The target is a bacterial short-chain dehydrogenase.

Target sequence: MALLPHLKQGSKVANITSRMGSIADNGSGGYYGYRMSKAALNIASVSLAKDLLPKGVAVGIIHPGFVQTDMVGGAGDISADTAASRIKTRIDELTLETSGTFWHSNGEVLPW

Starting minibinder: SPRAPVPLGPDSIQLVVDGDGRTVYLPDADSPDGYRPIPVDRLDEAVRNLRRYLRRHPDEDPDIRRAQRQNLAILRGFKRMQ

Structure prediction before any mutation:
Amino acid sequence: MALLPHLKQGSKVANITSRMGSIADNGSGGYYGYRMSKAALNIASVSLAKDLLPKGVAVGIIHPGFVQTDMVGGAGDISADTAASRIKTRIDELTLETSGTFWHSNGEVLPW
Amino acid sequence: SPRAPVPLGPDSIQLVVDGDGRTVYLPDADSPDGYRPIPVDRLDEAVRNLRRYLRRHPDEDPDIRRAQRQNLAILRGFKRMQ
């Protein structure tokens, strides 16, 4: 099913990506496949933001944080409930003026 | 072409909030389009689909699988907020 028929003026799109896809923030190297996947999503999301702006649709590009899972040994800085709440806040605050911004779920602007 | 607006990898979630409702797009190997649109009020289906994907791809890159488990946890968090 194509996305465009569901989008109307006032619609919002939020793509959950990762700071691991940031070129500027890559101090450690490694993780080639994962970093490439998230970098590709980041650039595609920017193109989407540009394409949807004339349609009145805002696009958020959101790193969720380092989120705890329910797996044994599940490392993470924040709970899943915190991440979900923060992402909802970013979507609620998302406007056409902020469309195409790369956010940490905590409200920080991240570098590309 | 009018498909999912970005190519989503197996470690990605796309949330769509329209004027009348909200839709989540998730990768779905069983879907003809490779993606499954799921209304936000039916997040149980999104959770089941991602769990099924994880089960079917046990040999994927561990970092990608960690991200998928993270996404699963986030979807459950959204469900609990309802």
């Amino acid at each position: 099913m194509a996305l465009l028929p569901h989008l109307k003026q006032g619609s919002k799109v939020a793509n959950i990506t990762s700071r691991m896809g940031s070129i500027a923030d890559n101090g450690s190297g490694g993780y080639y496949g994962y970093r490439m996947s998230k970098a590709a999503l980041n650039i595609a999301s920017v193109s989407l933001a540009k394409d949807l702006l004339p349609k009145g649709v805002a696009v958020g590009i959101i790193h969720p944080g380092f989120v705890q899972t329910d797996m044994v040994g599940g490392a993470g800085d924040i709970s899943a409930d915190t991440a979900a709440s923060r992402i909802k806040t970013r979507i609620d605050e998302l406007t056409l003026e902020t469309s195409g911004t790369f956010w940490h779920s905590n409200g920080e602007v991240l570098p590309w | 072409s009018p498909r999912a607006p970005v190519p989503l990898g197996p470690d990605s979630i796309q949330l769509v909030v329209d004027g009348d409702g909200r839709t989540v797009y998730l990768p779905d190997a069983d879907s003809p389009d490779g993606y499954r649109p799921i209304p936000v009020d039916r997040l149980d289906e999104a959770v089941r689909n991602l769990r099924r994907y994880l089960r079917r791809h046990p040999d994927e890159d561990p970092d990608i699988r960690r991200a998928q488990r993270q996404n699963l946890a986030i979807l459950r968090g959204f469900k609990r907020m309802q």

All structures and outcomes here are computed predictions of the binding interface, not measurements.

What is the likely effect of the binder edits Q70R and F78I?

Result: Likely no real change. R70 trades a hydrogen bond to the backbone of target V67 for one to T17, but sits near the target's positive K38. Along the same binder helix, I78 mostly loses phenylalanine's packing against target A84 and I87. The starting design remains the parent sequence.

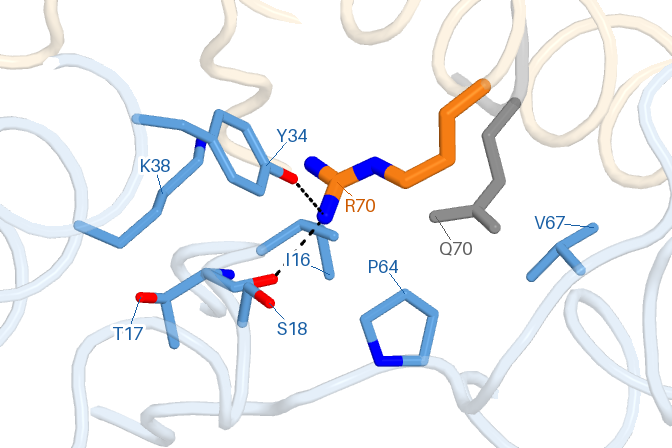
Q70R near target T17, K38 and V67, with the old side chain gray, the new one orange and target residues blue. The close-ups each come from a single predicted structure, whose polar contacts are dashed; only those that persist from model to model count as bonds in the text.

Do R66E, Q70E and R76E undermine what the parent sequence does well?

Result: Yes, they undermine predicted binding. In the binder's second helix, E66 loses arginine's hydrogen bonds to the backbone of target V67 and A75, while E70 switches to target Y34. E76 replaces a salt bridge to target D70 with probable repulsion. The edits are dropped.

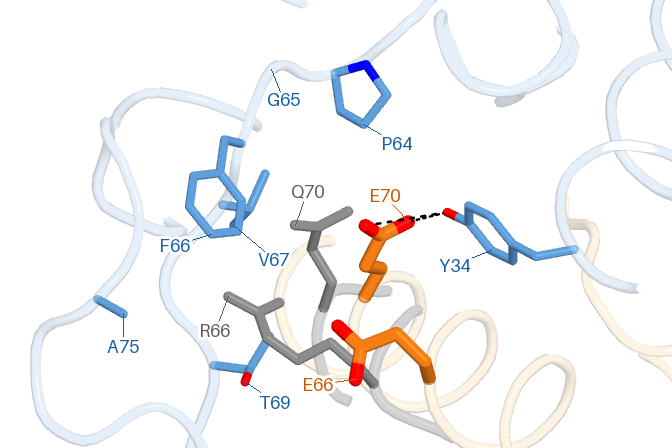
Q70E and R66E near target Y34, F66, V67 and A75.

Do I13L, V17I and Y25S do anything to binding at all?

Result: Not really, the prediction is neutral. The binder's first strand keeps its backbone hydrogen bonds to target I16 and K12, which need no particular side chain. I17 adds contact with target I91, and S25 loses a faint one with target H6. The parent sequence stands.

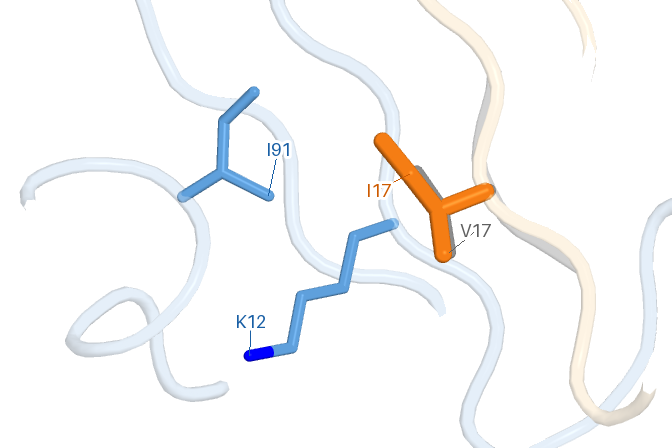
V17I beside target K12 and I91.

Do A67L and A73V raise binding?

Result: They don't; predicted binding falls sharply, and the mutant is discarded. In the parent's second helix, A67 rests against target Y34 and A73 grazes target Q68, T69 and A80. Larger side chains may crowd this face, but the mutant cannot be placed reliably, so the cause is uncertain.

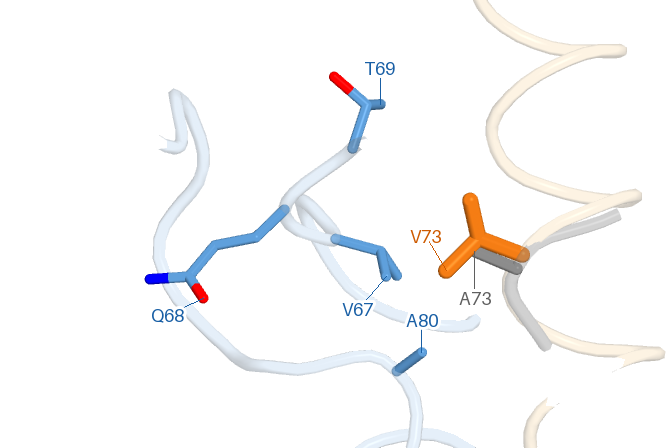
A73V near target V67, Q68, T69 and A80.

What is the likely effect of Q14Y and M81Q?

Result: Likely a loss in binding. On the binder's first strand, Y14 touches target N15 but loses glutamine's hydrogen bond to it and contact with V13. In the second helix, Q81 bonds to the backbone of target D81 but leaves A84 and K88. Either loss could matter, and neither edit is kept.

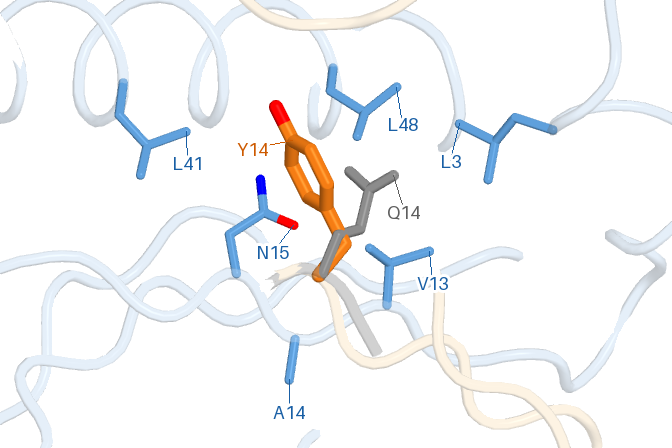
Q14Y near target V13 and N15.

Do R3W and V17D undermine the parent sequence's strengths?

Result: No, they are predicted to build on them. Loop residue R3 has no stable partner, whereas W3 lays its ring against target P5, L7 and L48, plausibly burying nonpolar surface. D17 preserves backbone pairing with target K12, and binder R22 gains a salt bridge to target D92. Both edits enter the parent sequence.

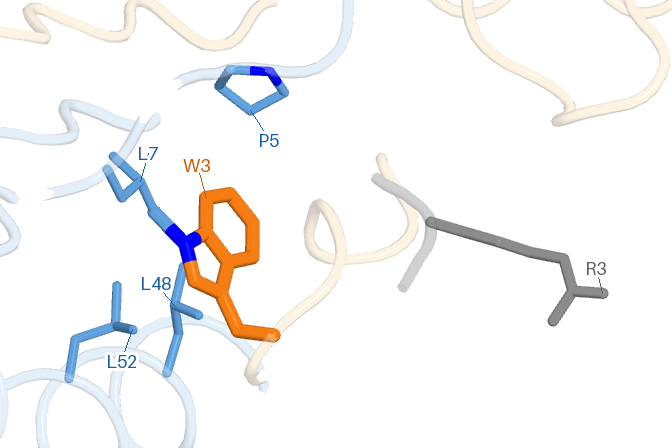
R3W near target P5, L7 and L48, with the old binder overlaid on the new pose.

Do I13Y, G77Y and F78W affect binding at all?

Result: Yes, they weaken it in the prediction. Y13 retains the strand's contacts with target I16. On the second helix, Y77 presses against target A80 and D81, and W78 extends to target K88 and I91. These added contacts don't explain the decline, though the rings may be too bulky. None is adopted.

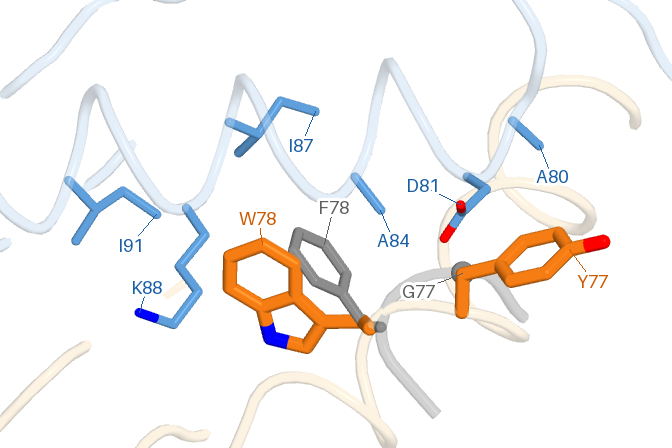
F78W and G77Y near target A80, D81, K88 and I91.

Do D18T, Y25W and A67V raise binding?

Result: They don't; predicted binding is flat. Loop residue T18 loosens its contact with target H6, while W25 on the second strand picks up target H6 and L3. V67 still meets target Y34, so a little extra bulk seems tolerable there. The parent sequence is unchanged.

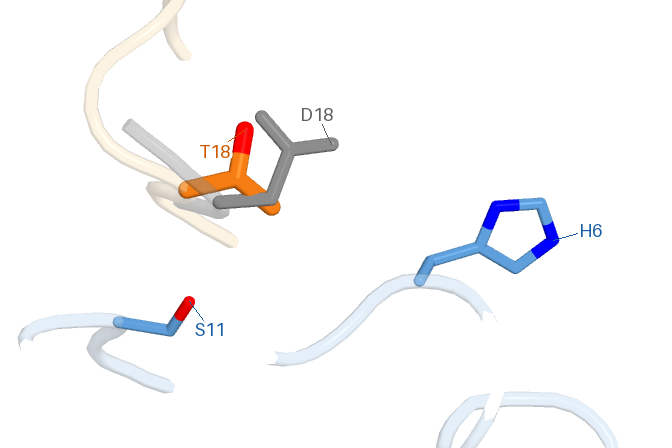
D18T beside target H6 and S11.

What is the likely effect of D17Y, D63W and Q70T?

Result: Likely a loss in binding. Y17 reaches target I91, but binder R22 loses its salt bridge to target D92. W63 keeps aspartate's partners, target Y31 and Y34, while the shorter T70 no longer hydrogen-bonds to target V67. The missing polar links may contribute, and the mutant is set aside.

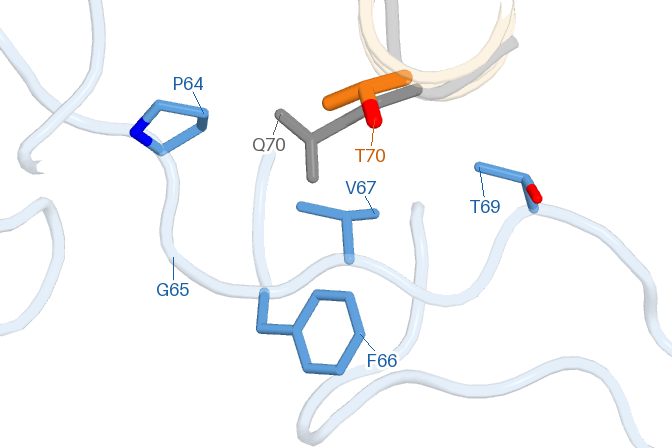
Q70T near target P64, F66 and V67.

Do S12L and R42Y undermine what the parent sequence achieves?

Result: Yes, modelled binding suffers. On the first strand, L12 turns a glancing contact with target L41 into firmer packing, while binder Q14 loses touch with target V13. Loop position 42 has no lasting target contact either way. The contacts offer no clear cause, and both edits are dropped.

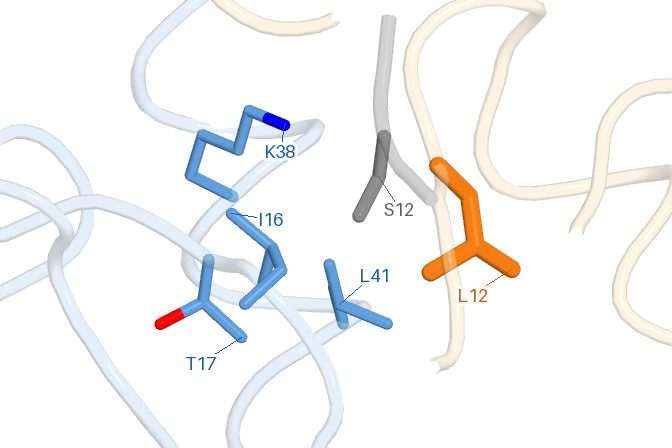
S12L near target I16, K38 and L41.

Do I13L, D20N and F78H do anything to binding?

Result: Yes, they are expected to weaken it. L13 keeps its contacts with target I16, but uncharged N20 forfeits the loop's salt bridge to target K8. The more polar H78 loses target I87. Since I13L also appears in a neutral mutant, the other two are likelier causes. The parent sequence stays.

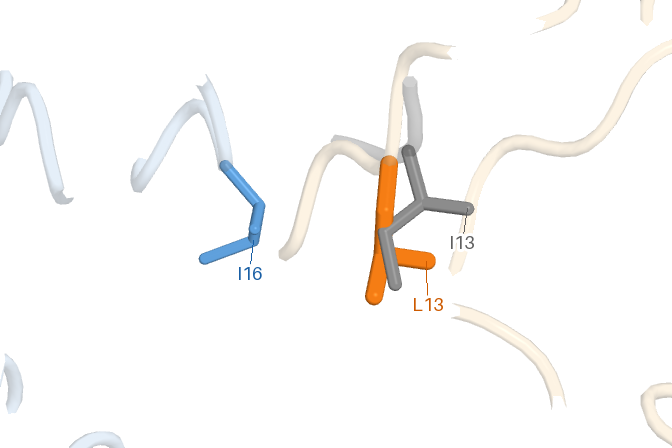
I13L beside target I16.

Do V6N, L15F and I64V raise binding?

Result: They do, in the prediction. On the first strand, F15 keeps the backbone bond to target A14 and may fill the nonpolar space by target I16 and I91 better than leucine. N6 releases target A44 and L48, binder P7 takes up A44, and position 64 still lacks a stable partner. No edit is isolated, and all three carry forward.

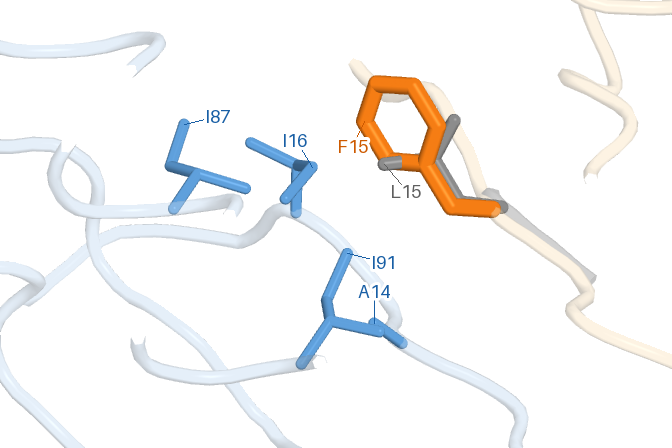
L15F near target A14, I16, I87 and I91.

What is the likely effect of L54I, D63P and F78M?

Result: Likely a gain in binding, though the contacts don't show why. P63 still meets target Y31 and Y34, and its nonpolar ring may suit them better than aspartate. Flexible M78 keeps target A84 and I87 but loses K88. Position 54, in the first helix, stays out of regular contact. All three join the parent sequence.

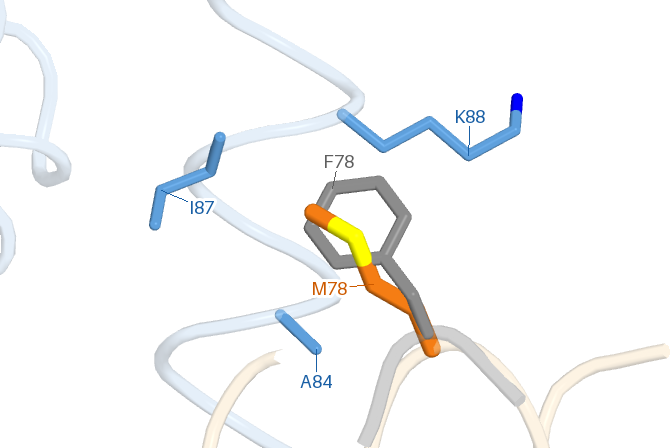
F78M beside target A84, I87 and K88.

Do P7A, R66K and A73S undermine the parent sequence?

Result: No, predicted binding keeps pace. K66 stays against target F66 but loses M71 and arginine's hydrogen bonds to the target backbone, suggesting these are dispensable here. A7 only brushes target A44, and S73 remains at the interface's margin. The edits are not retained.

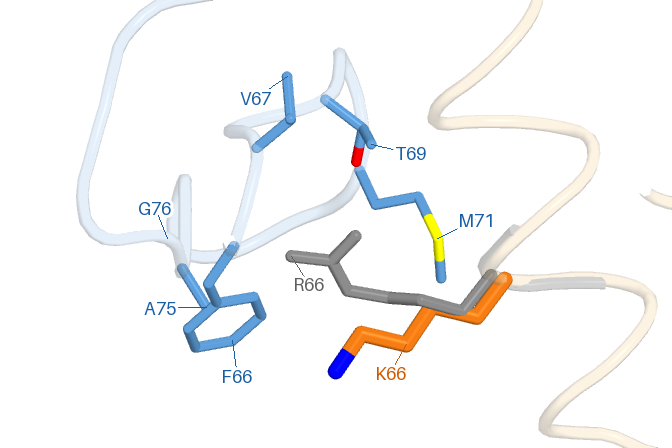
R66K near target F66, V67, M71 and A75.

Do Q70N, G77D and M81L change binding at all?

Result: Yes, they greatly weaken predicted binding. The shorter N70 misses the backbone of target V67, and L81 loses target K88. D77 gains a hydrogen bond to the backbone of target D81, but brings two acidic residues together, which may be costly. The mutant is rejected.

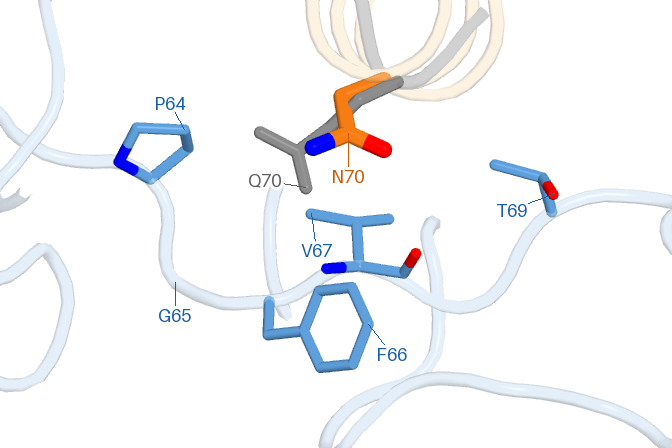
Q70N near target P64, F66 and V67.

Do Q14W, F15Y and D17L raise binding?

Result: They don't; computed binding drops steeply. The strand stays paired, but W14 loses the hydrogen bond to target N15, and Y15 brings a hydroxyl toward nonpolar target I16 and I91. With L17, binder R22 again loses its salt bridge to target D92. Each could contribute, and none is kept.

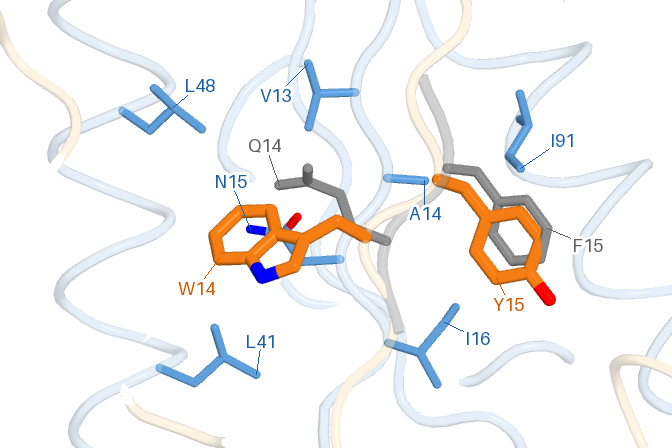
F15Y and Q14W near target V13, N15, I16 and I91.

What is the likely effect of S12A and R80H?

Result: Likely no real change. A12 lacks the hydroxyl that bonds to target K38, and H80 replaces the helix's salt bridge to target D81 with a hydrogen bond. Neither original interaction appears essential. The parent sequence stands.

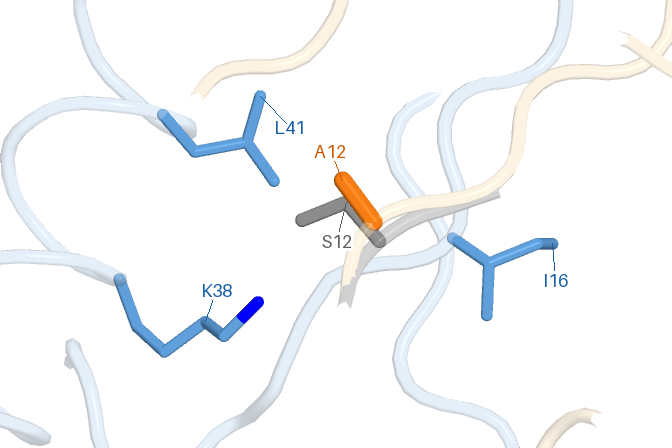
S12A near target I16, K38 and L41.

The best design carries R3W, V6N, L15F, V17D, L54I, D63P, I64V and F78M, and is predicted to bind far better than the start.

Final sequence: SPWAPNPLGPDSIQFVDDGDGRTVYLPDADSPDGYRPIPVDRLDEAVRNLRRYIRRHPDEDPPVRRAQRQNLAILRGMKRMQ

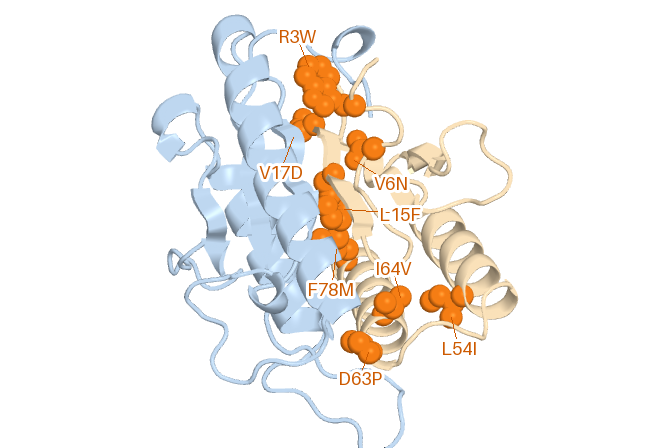
The final complex, with the target pale blue, the binder pale orange and changed side chains as orange spheres.

The predictions favor a binder strand that pairs with target K12, A14 and I16, plus a helix spanning target Y34, the V67 loop and the A84 to K88 surface. Because edits come in groups, individual preferences are inferences.

On the strand, they favor aliphatic position 13, glutamine at 14 for target N15, and phenylalanine at 15 for target I16 and I91. Nearby, binder D20 complements target K8, and D17 accompanies the bridge from binder R22 to target D92. Tryptophan at 3 arrives with a gain, although its packing does not persist in the final model.

On the helix, they favor proline at 63 and a small residue at 67 against target Y34, long polar or basic side chains at 66 and 70, and nonpolar I74, M78 and M81. They disfavor aromatics at 14, shortening position 70, enlarging G77, replacing M81, and acidic residues facing target D70 or D81.